Interviewer: The target is a pyridoxamine 5'-phosphate oxidase family protein from Actinomycetes, with this sequence: MTTSARTPDGTSPATDRRGLRVLDLEECLSRIGHAVLGRVAFLCDGDVVVLPVNHLVDGTTVAFRTTWGSKLQLAADGSRVAFEIDAHDPELSTGWSVLVQGVAHLVDDAETSQRLDERAAEPWVRLDTPSYWVDIRPDSISGREIIAPAPG

The starting minibinder is: FLEEAVNFHREIAANDPELREFVLAHLPFLEELLRRMEAAGEGADLAEILAQMGMTRAEYVEEARRGMVKLLKQYVPDDNGNPIPKRRQ

Predicted structure:
């Protein structure tokens, strides 16, 4: 559902002041759910770090795995993070991005971990490099899309 | 990983009275698992070793993850598996 300003004839374009289509929450979550690679940004010892993650959407949360001893694991529980995904089609000159901001938590609930494990693409029964789920409880989800111009 | 995980548990049990009982409930199993994996050498079959110890792989992963996450909410490991307390705001 696109949110837009109403015009006098009842037509309501849903774009920001730069002409980008504003994605509503449902569309943002759908785009996140169909992508398999995102980026998490966080602070680690005063530095901004950005790392790729293979994520899932669980309701309105974004979840991903971390490994034992990683910088992301060190920073994840209780810290504010950002998660970003985007896609671009150079042939059609179109693209979109979604930004999620919120607080990351180490998942400590067995039911949630099992549900995420069942949905993940990789098996997680290897113990030589164990992984742990982190979810982002969002306080902001926003998205924008470049709309391809009409021919002519 | 197992060597670091065992050290992580040992050091927390030695130095954190509030978590000691919780850690000691898990530590003997982890120590025995490490011993058997080391004895079996490279290419050891984790599922077979766990079965000898009375667990499926799935049961172990669930129990080990839950136990470790509780510790990881208060400590992070250094390169050798030594627990470093997490900062509190």

Designer: All structures and binding effects here are computed predictions, not measurements.

Interviewer: The first round puts valine in place of the binder's Ala5 and serine in place of Leu72. Does predicted affinity rise or fall?

Designer: Ala5 grazes the target's Trp68, while Leu72 rests against its Gln73 and Tyr132. Predicted affinity falls, and the variant has no reliable placement. Small, polar serine may leave Tyr132 uncovered, though either substitution could be responsible.

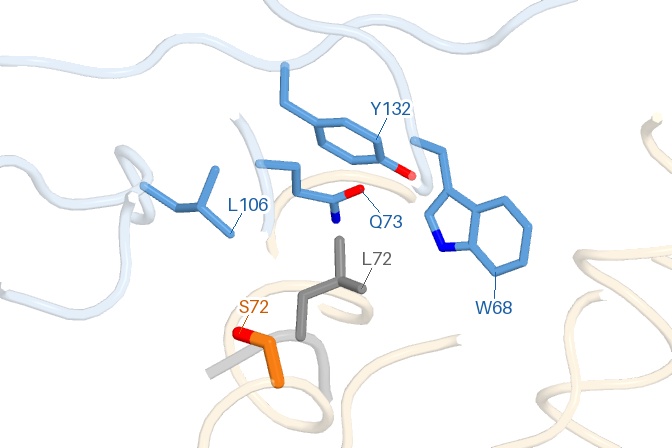
Serine in place of Leu72 near the target's Gln73 and Tyr132, with the old side chain gray, the new one orange and target residues blue. In every panel, a dashed line is a polar contact in that particular model; a bond that most other predictions lack is treated as absent in the text.

Interviewer: Rank methionine in place of Phe1, plus leucine in place of Val69, against the starting design.

Designer: Phe1 lies against the target's Trp68 and Pro130, and Val69 against its Asp108 and Tyr132. The starting design is predicted to bind more strongly. The variant's position is uncertain, so contacts cannot tell us why.

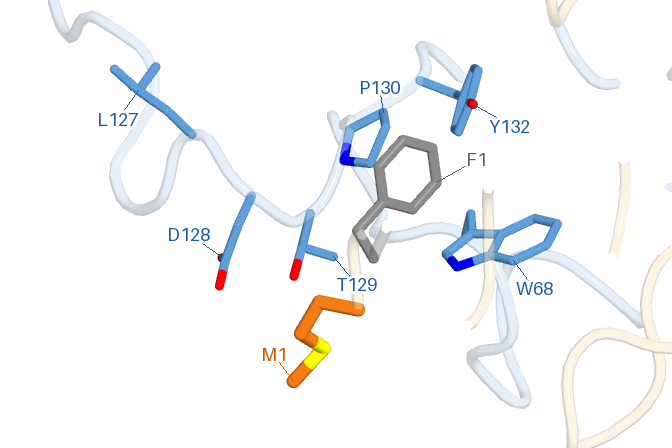
Methionine in place of Phe1, near the target's Trp68 and Pro130.

Interviewer: How would predicted binding shift with leucine in place of the binder's Pro77?

Designer: This strand proline sits against the target's Trp68. Binding is predicted to weaken, with no dependable docking arrangement. Leucine is also hydrophobic, so proline's compact ring or backbone restraint may be what matters.

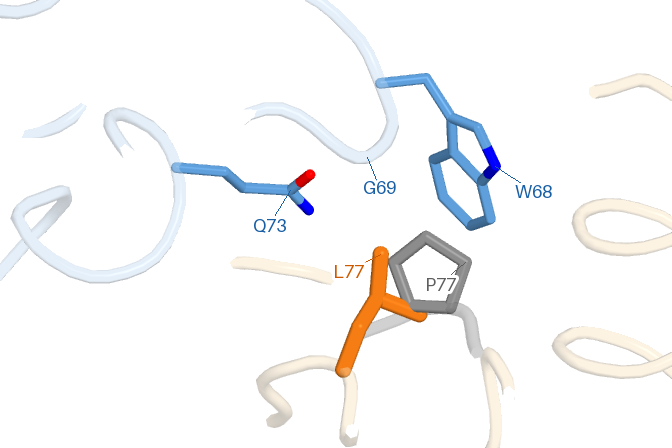
Leucine in place of Pro77, beside the target's Trp68, Gly69 and Gln73.

Interviewer: Should we avoid tyrosine in place of Phe8 together with aspartate in place of Lys73?

Designer: Phe8 contacts the target's Trp68. Lys73 forms salt bridges with the target's Asp77 and Asp108 and hydrogen-bonds to its Leu106 backbone. Yes, predicted binding drops sharply, and no trustworthy pose emerges. A negative charge among aspartates is a plausible cause, but the tyrosine could contribute.

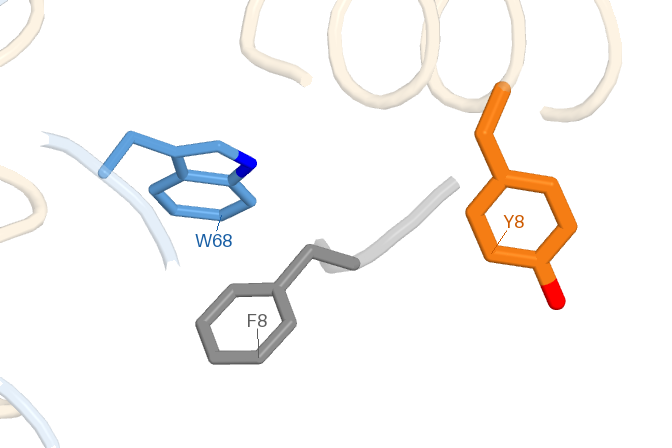
Tyrosine in place of Phe8 near the target's Trp68, with the variant laid onto the earlier pose.

Interviewer: Does serine in place of the binder's Arg65 raise or lower the computed affinity?

Designer: From the fourth helix, Arg65 forms a salt bridge with the target's Asp117 and leans on its Tyr132. The variant is predicted to lose affinity and has no convincing placement. Serine presumably lacks the charge and reach for those jobs. The starting design remains the current lead.

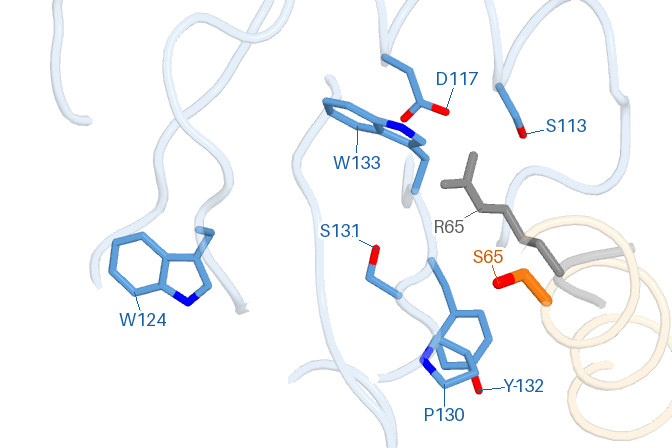
Serine in place of Arg65, near the target's Asp117, Trp124 and Tyr132.

Interviewer: Which is predicted to bind more strongly, the current lead or a variant with leucine in place of both Phe1 and Val61?

Designer: Phe1 meets the target's Trp68 and Pro130, while Val61, in the fourth helix, only brushes its Trp124 and Leu127. The variant is predicted to be stronger and becomes the current lead.

Both leucines contact the target's Thr129, and Leu61 also reaches Pro130. The binder's Arg57 gains a salt bridge to the target's Asp128 and a hydrogen bond to the Leu127 backbone, although the binder's Leu46 leaves Leu127. The pair seems to fit this target loop better, but I cannot divide the credit.

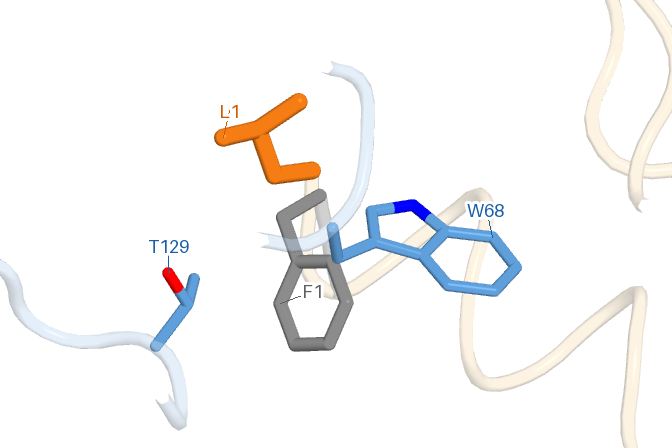
Leucine in place of Phe1 near the target's Trp68 and Thr129, with the old binder laid onto the new pose.

Interviewer: What happens to modelled binding with arginine in place of Lys86?

Designer: Lys86, in the binder's tail, makes a salt bridge with the target's Asp77. Binding is predicted to strengthen, so we keep the substitution. Arg86 lies against Asp77 and hydrogen-bonds to the target backbone at Gln73 and Leu74. Its broad guanidinium group probably reaches backbone oxygens that lysine misses.

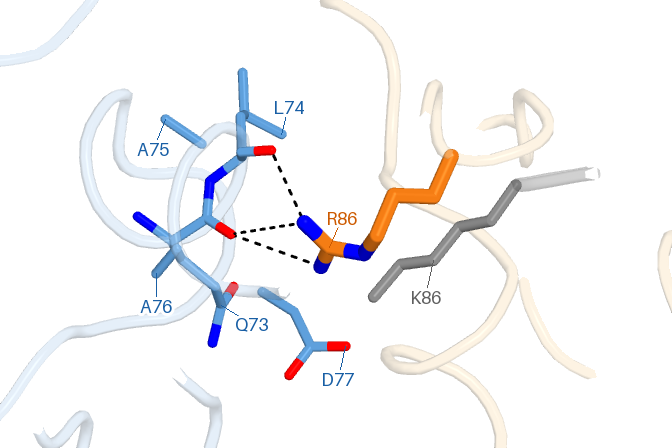
Arginine in place of Lys86, beside the target's Gln73, Leu74 and Asp77.

Interviewer: Is alanine in place of the binder's Val69 something to avoid?

Designer: Val69, in the fourth helix, now nestles against the target's Leu106, Asp108 and Tyr132. Yes, predicted binding drops. Alanine retains only Asp108, and the binder's Lys73 loses its salt bridge to that residue. A methyl group seems too small to cover the hydrophobic patch.

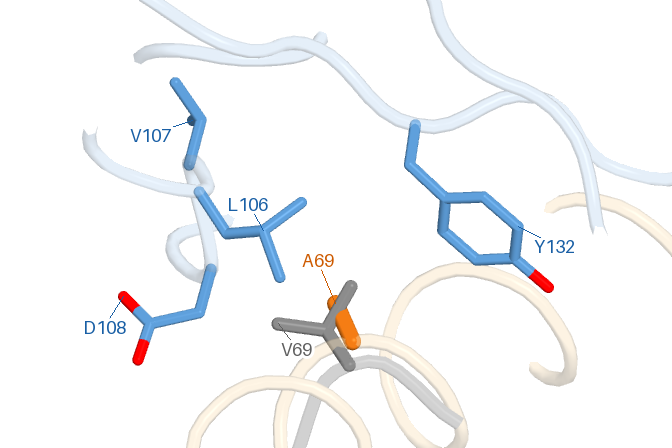
Alanine in place of Val69, near the target's Leu106, Asp108 and Tyr132.

Interviewer: Tell me whether the variant with methionine in place of Phe8 is expected to gain or lose affinity.

Designer: Phe8 extends from the binder's first helix to the target's Trp68. The prediction is a loss. Methionine still touches Trp68, so the contacts explain little, but a rigid aromatic ring may suit the indole better than a flexible chain.

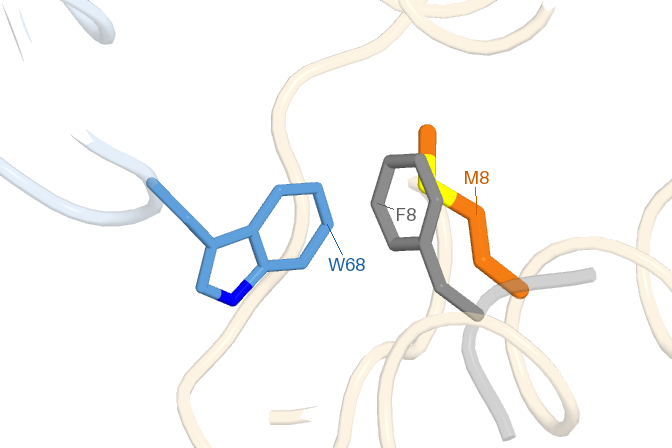
Methionine in place of Phe8, beside the target's Trp68.

Interviewer: How does glutamine in place of Leu46 rank against the current lead?

Designer: Leu46, in the binder's third helix, now rests on the target's Asp128. The designs look about equivalent in the predictions, so leucine stays. Glutamine keeps that contact and adds a hydrogen bond to the Asp128 backbone, but the binder's Arg57 loses its salt bridge there. The effects may cancel.

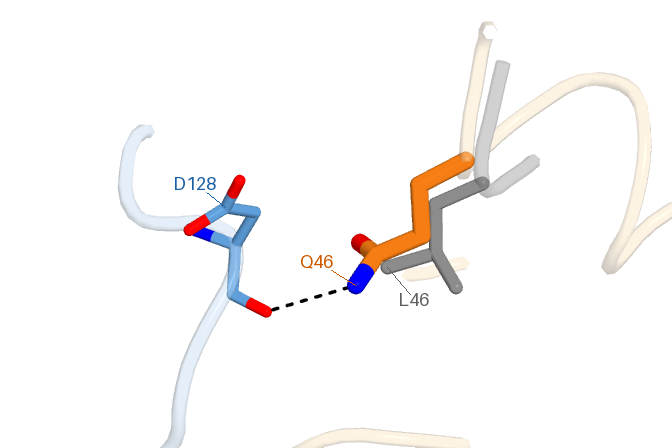
Glutamine in place of Leu46, beside the target's Asp128.

Interviewer: How would computed binding shift if the binder took phenylalanine in place of Arg66?

Designer: Arg66, in the fourth helix, hardly reaches the target's Ala110. Binding is expected to strengthen, and this becomes the current lead. The ring spreads across the target's Asp108, Asp109, Ala110 and Ser113, while the binder's Arg65 gains a hydrogen bond to the target's Ser131 backbone. Even beside acidic residues, covering surface appears more useful than an unpaired positive charge.

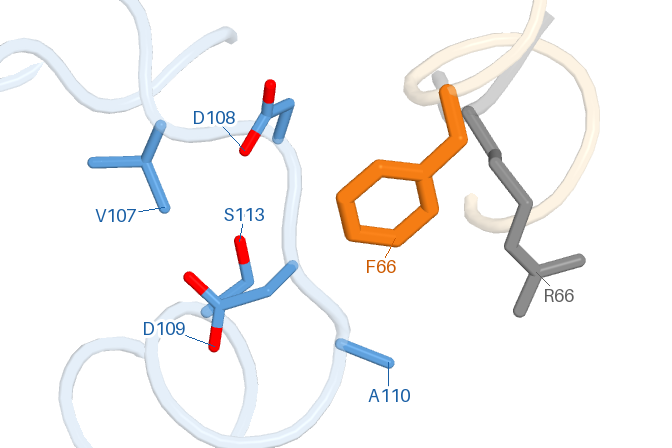
Phenylalanine in place of Arg66, near the target's Asp108, Asp109, Ala110 and Ser113.

Interviewer: Should phenylalanine in place of Arg87, with isoleucine in place of Arg88, be avoided?

Designer: In the binder's tail, Arg87 skims the target's Ser79, while Arg88 forms a salt bridge with its Asp77 and lies against Gly78. Yes, predicted binding falls steeply. Neither new side chain holds a consistent contact. I suspect the lost charge pairing with Asp77, though the substitutions come together.

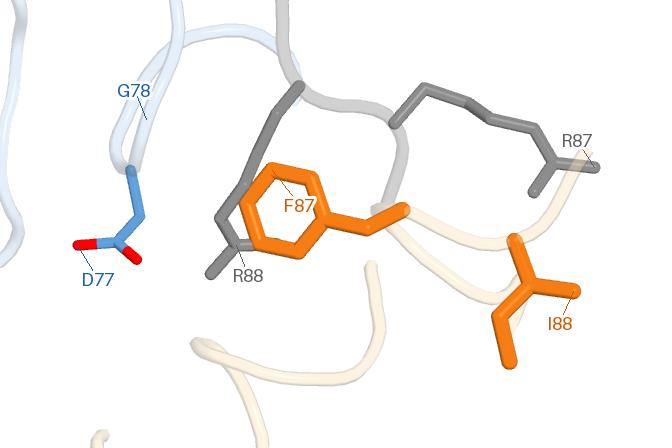
Phenylalanine and isoleucine in place of Arg87 and Arg88 near the target's Asp77 and Gly78, with the old binder laid onto the new pose.

Interviewer: Does modelled affinity rise or fall with leucine in place of Val69 and tyrosine in place of Arg88?

Designer: Val69 touches the target's Asp108 and Tyr132, and Arg88 pairs with its Asp77. Predicted affinity falls a long way. Leu69 trades the target's Asp108 for Leu106, and the binder's Phe66 loses Asp108 and Asp109. Tyr88 only grazes the target's Asp77 and Gly78. Extra bulk at 69 and lost charge at 88 are both plausible causes, and neither is isolated.

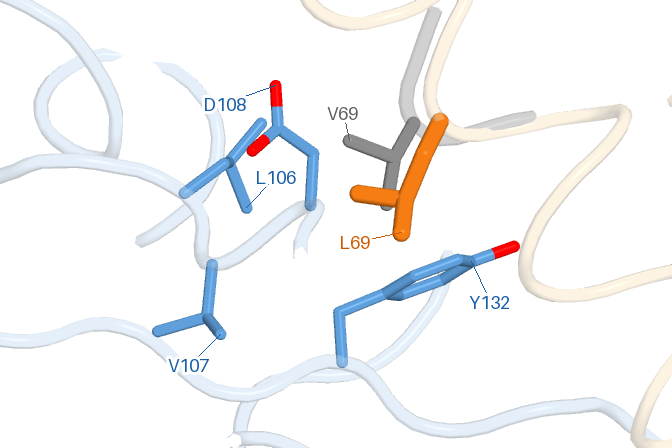
Leucine in place of Val69, near the target's Leu106, Asp108 and Tyr132.

Interviewer: Rank lysine in place of the binder's Pro77 against the current lead.

Designer: The proline still adjoins the target's Trp68. The current lead is predicted to bind more strongly. Lysine also touches Trp68, but the binder's Glu4 loses its hydrogen bond to that residue, and new contacts elsewhere apparently don't compensate. As with leucine, giving up proline's rigid shape may be the cost.

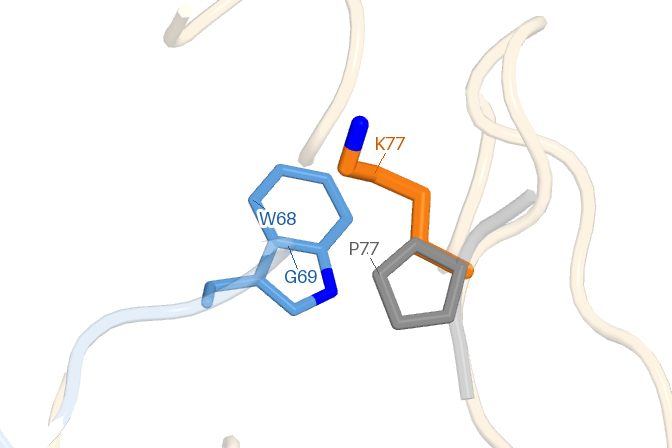
Lysine in place of Pro77, beside the target's Trp68 and Gly69.

Interviewer: How is binding expected to respond to isoleucine in place of the binder's Leu61?

Designer: Leu61 now fits against the target's Trp124, Thr129 and Pro130. Binding would likely weaken, by the prediction. Isoleucine loses those contacts and only brushes the target's Val125. Like the original valine, it branches next to the backbone, which suggests that leucine's more distant branch gives the needed reach.

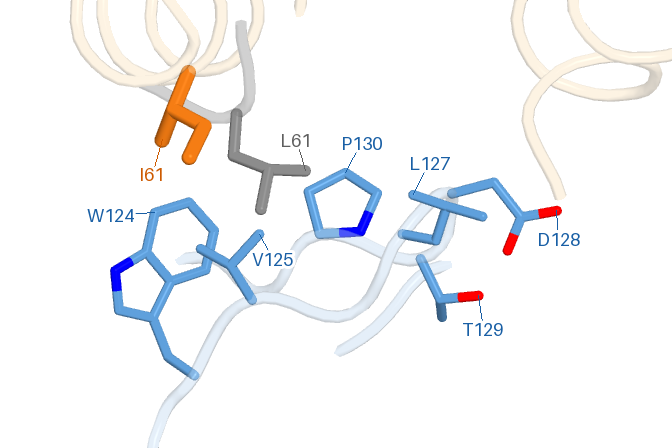
Isoleucine in place of Leu61, near the target's Trp124, Val125, Thr129 and Pro130.

Interviewer: Should we steer clear of isoleucine in place of Ala5?

Designer: Ala5, in the binder's first helix, makes only glancing contact with the target's Trp68. Not necessarily, since the predicted effect is about neutral, and alanine stays. Isoleucine reaches the target's Trp68 and Thr129, but the binder's Arg65 comes off the target's Tyr132, perhaps offsetting the gain.

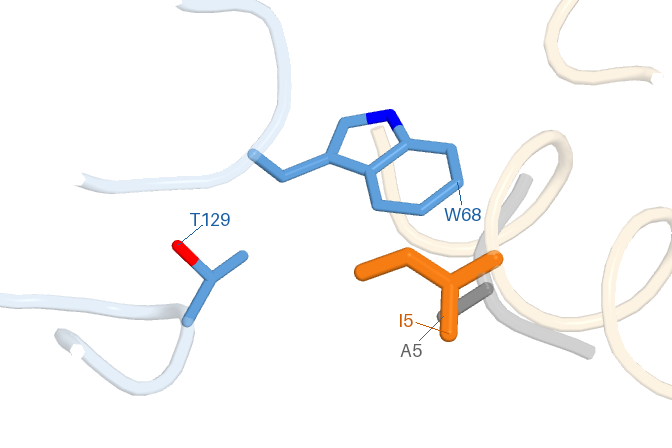
Isoleucine in place of Ala5, near the target's Trp68 and Thr129.

Interviewer: Does putting lysine back in place of Arg86 raise or lower the computed affinity?

Designer: Arg86 currently hydrogen-bonds to the target's Gln73 backbone and rests on its Asp77. The variant loses predicted affinity. Lysine makes a salt bridge and a backbone hydrogen bond with Asp77, but the binder's Arg88 loses its own bridge there. The lysine may compete with Arg88, whereas arginine leaves Asp77 available.

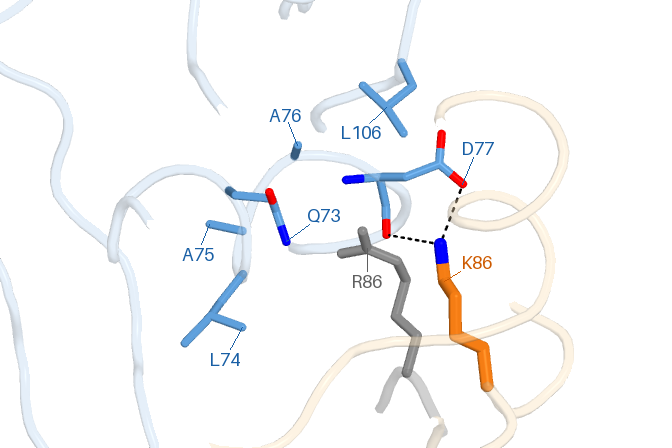
Lysine in place of Arg86, beside the target's Gln73 and Asp77.

Interviewer: Which is expected to be stronger, the current lead or a variant with tyrosine in place of Gly81?

Designer: Gly81, in the binder's second strand, just skirts the target's Trp68. The current lead is predicted to be far stronger. Tyrosine finds no lasting contact, and the pose shifts. The binder's Glu4 loses its hydrogen bond to the target's Trp68, its Leu72 leaves Tyr132, and its Val76 leaves Leu74. The local fold may depend on glycine's small size or backbone freedom.

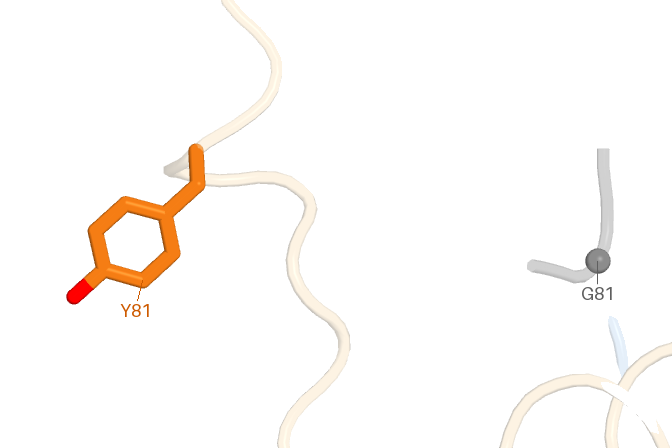
Tyrosine in place of Gly81, with the old binder laid onto the new pose and no target residue close enough to draw.

Interviewer: Which design comes out best overall?

Designer: The one carrying Leu1, Leu61, Phe66 and Arg86. It has a confidently modelled interface and is predicted to bind far better than the start. Its sequence is: LLEEAVNFHREIAANDPELREFVLAHLPFLEELLRRMEAAGEGADLAEILAQMGMTRAEYLEEARFGMVKLLKQYVPDDNGNPIPRRRQ

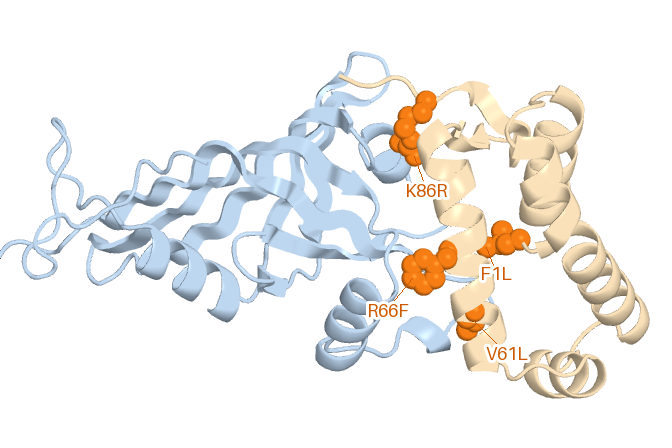
The whole final complex, with the target pale blue, the binder pale orange and side chains that differ from the start as orange spheres.

Interviewer: What does this target want from a binder?

Designer: The predictions favor a closely fitted fourth helix. That means leucine at 61 against the target's Trp124, Thr129 and Pro130, an aromatic ring at 66 over its Asp108 to Ser113, and valine at 69 beside its Tyr132, which the binder's Met68 and Leu72 also cover. Around the target's Trp68, they favor keeping the binder's Phe8 and Pro77, along with the hydrogen bond from Glu4.

They also favor long, positive side chains facing the target's aspartates: the binder's Arg57 at Asp128, Arg65 at Asp117, Lys73 at Asp77 and Asp108, and Arg88 at Asp77. The support for Lys73 and Arg88 comes from paired substitutions, and for Arg57 from contacts alone. At binder position 86, arginine is preferred to lysine, probably for its reach to the target backbone.

Binder positions 5 and 46 tolerate some change. The predictions argue against stripping those positive charges, shrinking Val69, branching close to the backbone at 61, replacing Pro77 or putting a bulky residue at Gly81.